The target, ribonuclease E inhibitor RraB from Bacillales: MSETIEELRQRESLDLETINALKKEGSNFEKEHYLEHYFFLKTESSIEEIARRLNDMGYDLYEPNLVEEDQQELFMFKVAKKCFIEPDMIFETTKYLTELAIQFGGSASCYDGWETQVIK

The starting antibody Fv: VH: EVQLVESGAEVKKPGASVKVSCKASGYAFAQHFLHWVRQAPGQRLEWMGWIRVRNGRKKYSQKFQDRVTITRDTSASTAYMELSSLRSEDTAIYYCAREKFGESNGGEIKSSDALAYWGQGTLVTVSS VL: QSALTQPASVSGSPGQSITISCTGTSSDVGSLRAVSWFQQHPGKAPKLMLYDDSKRASGVSSRFSGSKSGNTASLTISGLQAEDEADYYCSSLGSSGMVVFGGGTKLTVL

Here is the predicted structure of the unmutated complex.
């Protein structure tokens, strides 16, 4: 399975909103930012599959935390890596992470976007 | 710099509700979690819950889940904590707090986000 | 929610070293979940001193150090100074993403 066109448009729109929020706060895009990405996954096996691949790509991995959403248990799983913030590179990164979410989590919505600090 | 500025002190009667605000500045508000922690006089810190500002996902402490509502208004860079059915033991200082910025450490497994930024606290007094 | 166990009070003289313990279980402190330490002066919000068991927060003196062994984390303050007199709290994330605090330790200098 792959992203639908609507899912792709939504993902890229949210990426641009995040980039614009960082611009509004005065972040220096000539510097690398430490981007933290969130997954919400149903099983530990999904985490293990995603973690193995992202570790190989140099991501820092965080210990998952169990959370409840709508009376279902989910694992909140954070991964992070330094990168420059350029829209096309961000779109490629979030596309790949969404593909992992579809393949191992069963849904594009298992990838829950990214965050970073403002760097002056 | 990161700043969290909370609303002023409140005096409430038992059975009422209180809504404390936390206005954030100095960072991309929608990009982070926000936590609420309270401290009754002379007592330990108690975690109440967090909100993921980006999409409103929440986790509440089991102790407070039936009475607490955490919300945010991203256009105002403000989070809110509402506690209903107040009792005298709810007299406490209520803090908002935000996690520290992450840092690269060469792929080492990391296990937590520490609460590095705190509001000044809001005293809520519940008196009969 | 269970509190992490800390001594109620600890005292020391200026220049001494003291250690404050924080004991939890194998599912919080004894797991890979990191421990944080907070200093709180009267009337003030908590201040993050240490995170990830032993890393100092920005601007925190090297007199503050942390360690963890088994189910017990420790905060050590060397070269005690009068301004170190405060309440100290440990915290850890529980398995459900809940923050768990210790009961607090009052440090008295002199």
């Amino acid at each position: 399975m792959s992203e639908t066109i609507e899912e792709l448009r939504q993902r890229e729109s949210l990426d641009l909103e995040t980039i614009n929020a960082l611009k509004k706060e005065g972040s220096n895009f000539e510097k690398e930012h430490y981007l933290e990405h969130y997954f919400f996954l149903k099983t530990e096996s999904s985490i293990e599959e995603i973690a193995r691949r992202l570790n190989d790509m140099g991501y820092d991995l965080y210990e998952p935390n169990l959370v409840e959403e709508d009376q279902q248990e989910l694992f909140m799983f954070k991964v992070a890596k330094k990168c420059f913030i350029e829209p096309d590179m961000i779109f490629e990164t979030t596309k790949y992470l969404t593909e992992l979410a579809i393949q191992f989590g069963g849904s594009a919505s298992c990838y829950d976007g990214w965050e970073t600090q403002v760097i002056k | 710099e990161v700043q969290l500025v909370e609303s002023g002190a409140e005096v409430k009667k038992p059975g009422a509700s209180v809504k404390v605000s936390c206005k954030a500045s100095g960072y991309a508000f929608a990009q982070h979690f926000l936590h609420w922690v309270r401290q009754a006089p002379g007592q330990r810190l108690e975690w109440m819950g967090w909100i993921r500002v980006r999409n409103g996902r929440k986790k509440y402490s089991q102790k407070f889940q039936d009475r607490v509502t955490i919300t945010r208004d991203t256009s105002a860079s403000t989070a809110y904590m509402e506690l209903s059915s107040l009792r005298s033991e709810d007299t406490a200082i209520y803090y908002c707090a935000r996690e520290k910025f992450g840092e690269s450490n060469g792929g080492e497994i990391k296990s937590s986000d520490a609460l590095a930024y705190w509001g000044q606290g809001t005293l809520v007094t519940v008196s009969s | 929610q269970s509190a992490l166990t800390q001594p109620a009070s600890v005292s020391g003289s200026p220049g001494q070293s003291i250690t404050i313990s924080c004991t939890g279980t194998s599912s919080d402190v004894g797991s890979l979940r990191a421990v944080s330490w907070f200093q709180q002066h009267p009337g003030k919000a908590p201040k993050l001193m240490l995170y990830d068991d032993s890393k100092r927060a920005s601007g925190v003196s090297s007199r503050f150090s942390g360690s963890k062994s088994g189910n017990t984390a420790s905060l050590t303050i060397s070269g005690l100074q009068a301004e170190d007199e405060a309440d100290y709290y440990c915290s850890s994330l529980g398995s459900s993403g809940m923050v768990v605090f210790g009961g607090g330790t009052k440090l008295t200098v002199l």

Numbering is sequential along each chain. Binder residues carry VH or VL, and all others belong to the target. Every effect on binding described here, like every structure, comes from calculation rather than experiment.

The site spans target strands bearing Y34, Y38, F40, M76, D112 and E115, a helix bearing L14 and T18, and an acidic loop from D60 to E69. Initially, VH F33 and VH W50 rest against M76, while VH R52 forms salt bridges with D112 and E115.

## Variant 1

What do VH Y27→K, VL R33→K and VL L93→T do together?

Result: Predicted binding is essentially unchanged, so the start remains the working design. In CDR-L1, VL R33 pairs with E63 and hydrogen-bonds to the P64 backbone, whereas lysine makes no lasting contact. The other two positions only graze the target, before and after. New packing of VH F33 against F40 may offset the loss.

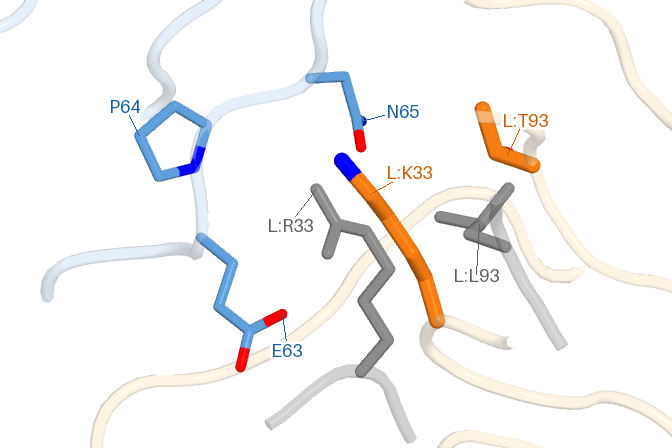
VL R33→K and VL L93→T, with old side chains gray, new ones orange, and target E63, P64 and N65 blue. In every panel, a dashed line is a polar contact in that particular model; the text counts only contacts that most of the models share.

## Variant 2

How does VH R54→D, in CDR-H2, fare?

Result: Predicted binding is far weaker, and the edit is dropped. The arginine lies against L14, while the aspartate variant cannot be placed reliably. Repulsion from nearby D112 and E115 is a plausible cause.

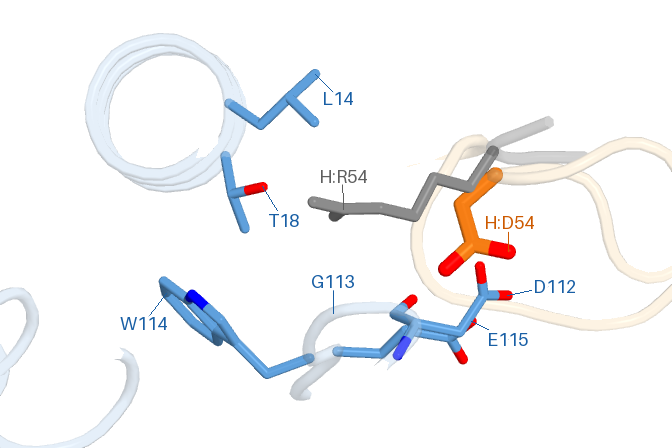
VH R54→D laid onto the earlier pose, near target L14, D112 and E115.

## Variant 3

What follows from VH S104→P in CDR-H3?

Result: The modelled interaction gets much stronger, and this becomes the working design. Serine and proline both sit against Y34 and K82, so proline may help by restricting the loop to a suitable shape. Elsewhere, VH R54 gains a salt bridge to D112 and new packing reaches L22 and L74, although salt bridges to E69 and E115 disappear.

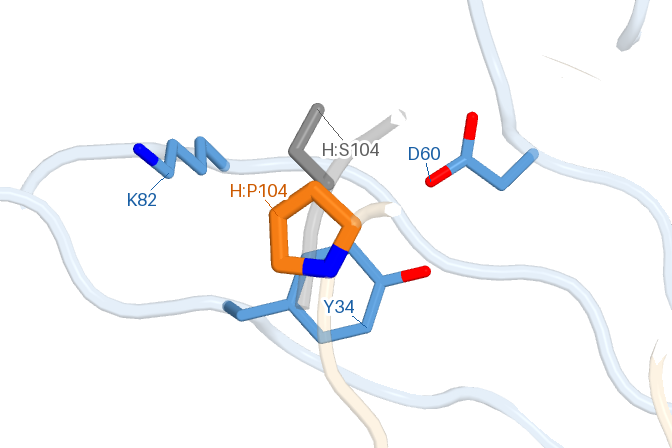
VH S104→P with target Y34, D60 and K82.

## Variant 4

What happens with VH K110→R, which keeps the charge of CDR-H3?

Result: It is strongly disfavored by the calculation and set aside. Lysine lies against Y62, but the variant has no dependable pose, so contacts cannot explain the drop.

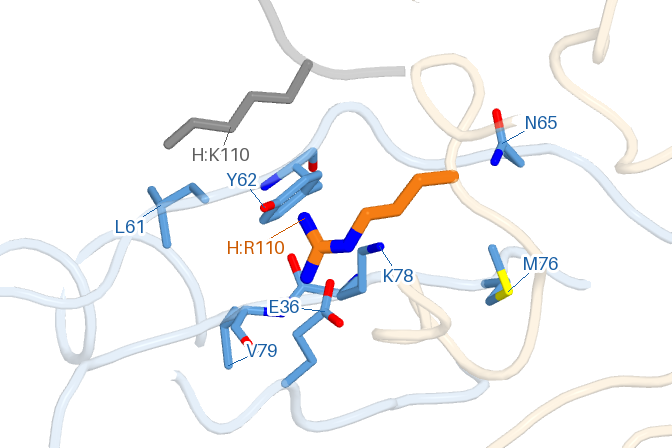
VH K110→R laid onto the earlier pose, near target E36, Y62 and K78.

## Variant 5

How does VH A28→V, in CDR-H1, compare?

Result: Predicted binding is reduced, so alanine stays. Valine keeps the contact with L22 and adds A21, but VH R54 leaves L14 and VH R57 leaves L74. The branched side chain may shift the binder, at a cost that restored salt bridges to E69 and E115 do not repay.

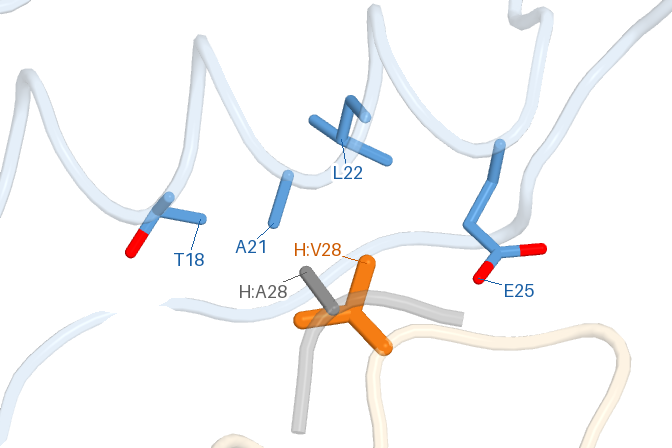
VH A28→V with target T18, A21, L22 and E25.

## Variant 6

What does VH R57→W do in CDR-H2?

Result: The variant is predicted to bind far more weakly and is discarded. Tryptophan retains arginine's packing against F40 and L74 and adds E69. However, it removes a positive charge beside an acidic surface, and VH E99 now approaches the like-charged E115. Poorer electrostatics may outweigh the extra packing.

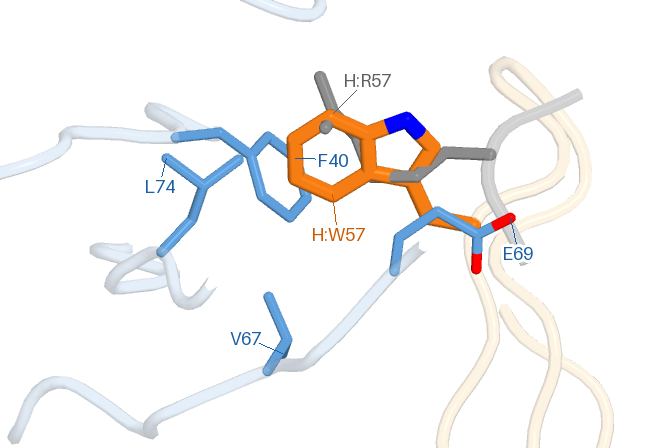
VH R57→W with target F40, V67, E69 and L74.

## Variant 7

What comes of combining VH I109→W, VH K110→R and VH S111→Q in CDR-H3?

Result: The modelled interaction gets weaker, and the working design stands. Where isoleucine only brushes E63, tryptophan covers D60 to Y62 and forms a backbone hydrogen bond with E63. Glutamine newly reaches N65, while arginine loses most of lysine's contact with Y62. These changes, mostly gains, do not explain the decline.

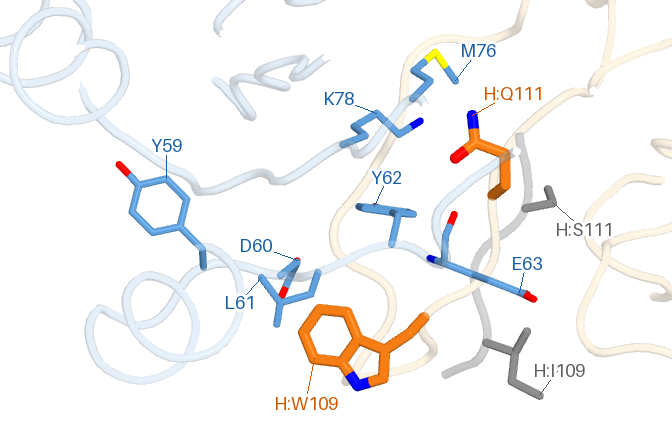
VH I109→W and VH S111→Q with target D60, L61, Y62 and E63.

## Variant 8

How do VH Q31→T, VH F101→G and VL S96→T act together?

Result: Predicted binding is improved, and all three edits are carried forward. In CDR-H1, threonine trades glutamine's hydrogen bonds to T18 and W114 for packing against T18 and E115. Glycine gives up phenylalanine's packing along E115 to Q117, and VL T96 loses contact with E69.

Meanwhile, VH R52 regains its salt bridge to E115, and VH H32 and VH R54 hydrogen-bond to the target backbone. The smaller VH side chains may let neighbours settle, but no single edit can be credited.

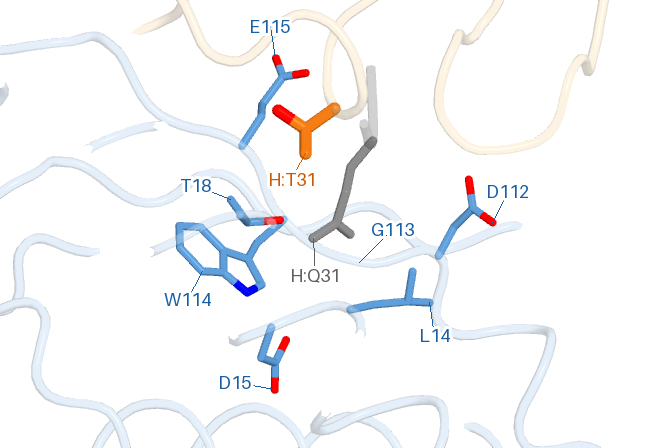
VH Q31→T with target T18, W114 and E115.

## Variant 9

On this working design, what do VH I109→W, VH K110→R and VH S111→Q do?

Result: Predicted binding stays about level, and the edits are not kept. The original residues have little target contact here. Tryptophan adds packing from L61 to E63 and against F77, and the arginine backbone bonds to L61 and E63, while glutamine stays marginal. Lost hydrogen bonds to W114 and T116 may cancel these gains.

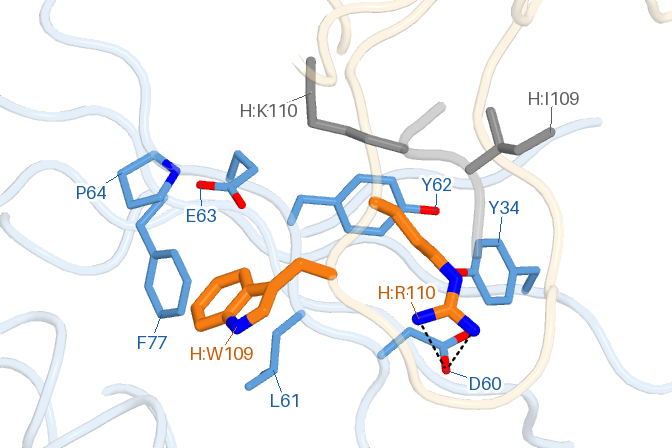
VH I109→W and VH K110→R near target L61, Y62, E63 and F77, with the old binder laid onto the new pose.

## Variant 10

What is the effect of VH H32→Q, VH R54→L and VH S111→G?

Result: Predicted binding is sharply reduced, so the set is dropped. Leucine cannot reproduce arginine's hydrogen bonds to the D112 and W114 backbone. Glutamine keeps histidine's bond to T116 but not its packing against E115, and glycine removes only a faint touch on Y62. Losing VH R54 is a plausible cause, consistent with variant 2, though it is not isolated here.

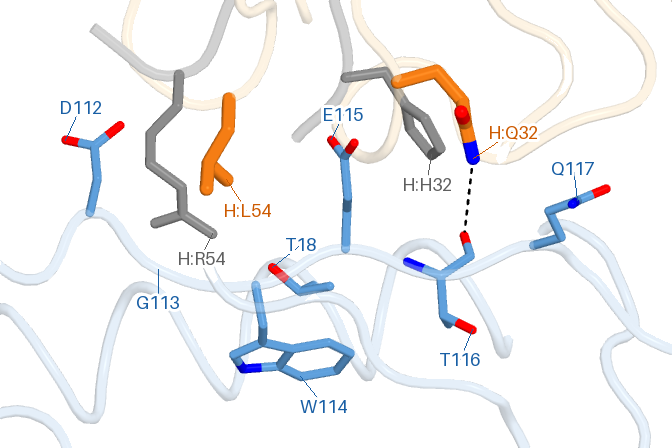
VH R54→L and VH H32→Q with target D112, W114, E115 and T116.

## Variant 11

How does VH K110→R alone fare on the present working design?

Result: Predicted binding is about the same, and lysine stays. Arginine turns glancing contacts into packing against Y62 and a backbone hydrogen bond with E63, without a clear benefit. The contrast with variant 4 shows that an edit's effect depends on the surrounding sequence.

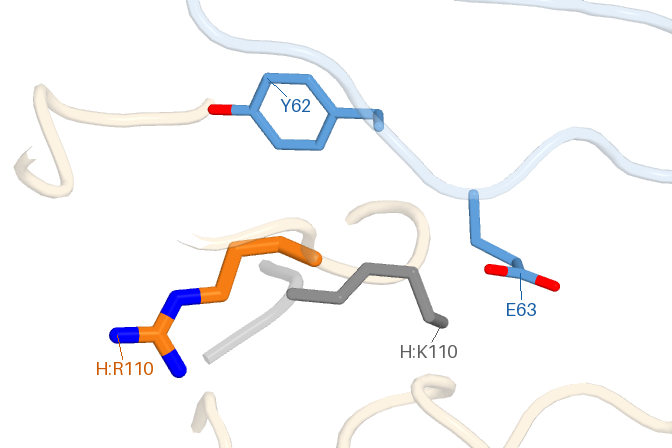
VH K110→R with target Y62 and E63.

## Variant 12

What if VH N55→S, in CDR-H2, accompanies VH K110→R?

Result: This variant is predicted to bind more tightly and becomes the working design. Serine keeps asparagine's hydrogen bond to D112, and arginine, like lysine, only skims Y62 and E63. VH S111 gains a hydrogen bond to N65, and VH R54 returns to L14 while losing its bond to the D112 backbone.

Comparison with variant 11 credits serine, at least alongside VH R110. Its shorter side chain may hold D112 while allowing a better fit elsewhere.

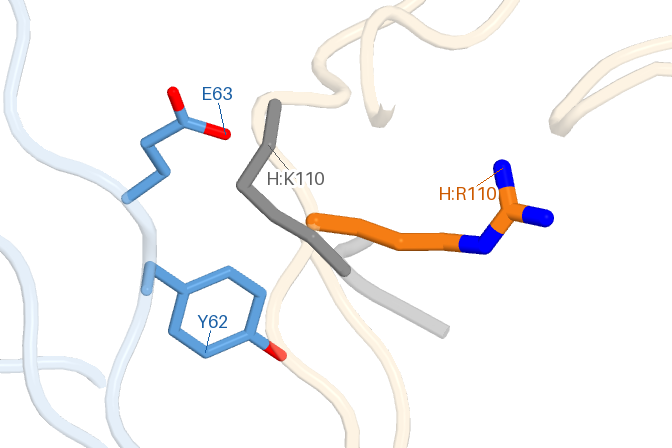
VH K110→R beside target Y62 and E63.

## Variant 13

What do VH I109→W and VH A116→E do in CDR-H3?

Result: The pair is disfavored by the calculation and left out. Isoleucine contacts Y62 and E63, but tryptophan keeps only Y62, and the bond from VH S111 to N65 disappears. Neither VH A116 nor its replacement makes steady contact, though added negative charge may suit this acidic target poorly.

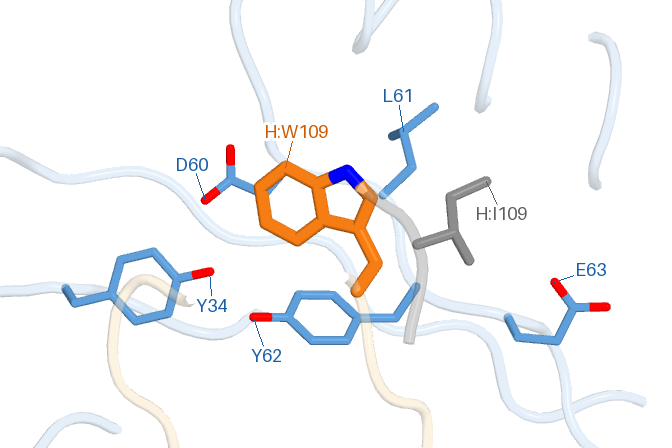
VH I109→W with target Y34, Y62 and E63.

## Variant 14

How do VH Y27→D in CDR-H1 and VH K100→A in CDR-H3 fare?

Result: The modelled interaction gets much weaker, and neither edit is kept. Aspartate, like tyrosine, only grazes E25 and V118. The backbone hydrogen bond to Q117 passes from VH K100 to VH G101, and VH S111 loses N65. Both edits make the binder more negative, which may matter more than these modest contact changes.

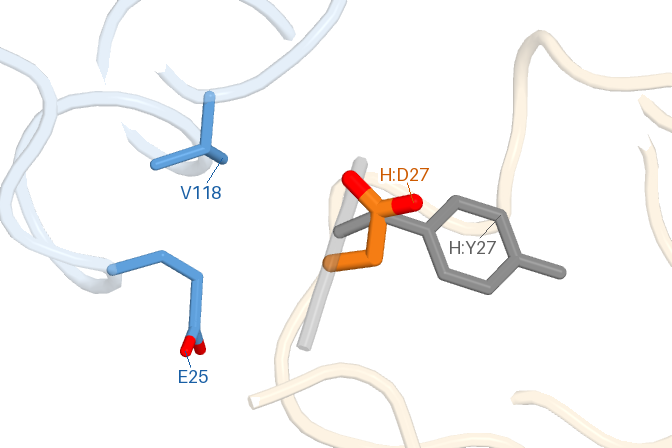
VH Y27→D with target E25 and V118.

## The final design

The best design overall is variant 12: VH: EVQLVESGAEVKKPGASVKVSCKASGYAFATHFLHWVRQAPGQRLEWMGWIRVRSGRKKYSQKFQDRVTITRDTSASTAYMELSSLRSEDTAIYYCAREKGGEPNGGEIRSSDALAYWGQGTLVTVSS VL: QSALTQPASVSGSPGQSITISCTGTSSDVGSLRAVSWFQQHPGKAPKLMLYDDSKRASGVSSRFSGSKSGNTASLTISGLQAEDEADYYCSSLGSTGMVVFGGGTKLTVL

It carries VH Q31→T, VH N55→S, VH F101→G, VH S104→P, VH K110→R and VL S96→T. Its interface is modelled with confidence, and predicted binding is far stronger than at the start.

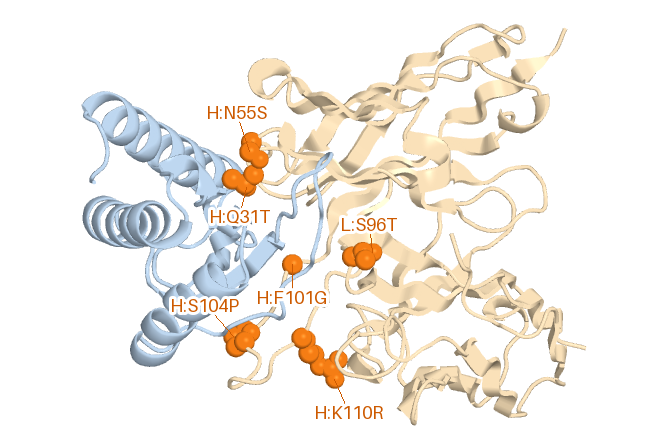
The final complex, with the target pale blue, the binder pale orange and the changed side chains as orange spheres.

## What this target wants

The predictions favor a positively charged CDR-H2 rich in hydrogen-bond donors. VH R52 pairs with D112 and E115, VH R54 lies against L14 and D112, VH R57 covers F40, and the small VH S55 bonds to D112. Aromatic VH F33 and VH W50 cover Y38, M76 and V67, while VL R33 pairs with E63, although lysine is tolerated there in combination.

In CDR-H3, the calculation strongly favors the rigid VH P104 against Y34 and K82. Compact VH T31 and VH G101 are favored as part of a set, and the effect of VH R110 depends on context.

The predictions argue against adding acidic residues, replacing VH R54 or VH R57, or adding bulk at VH A28. No variant with tryptophan in place of VH I109 improves predicted binding, even when it adds contacts.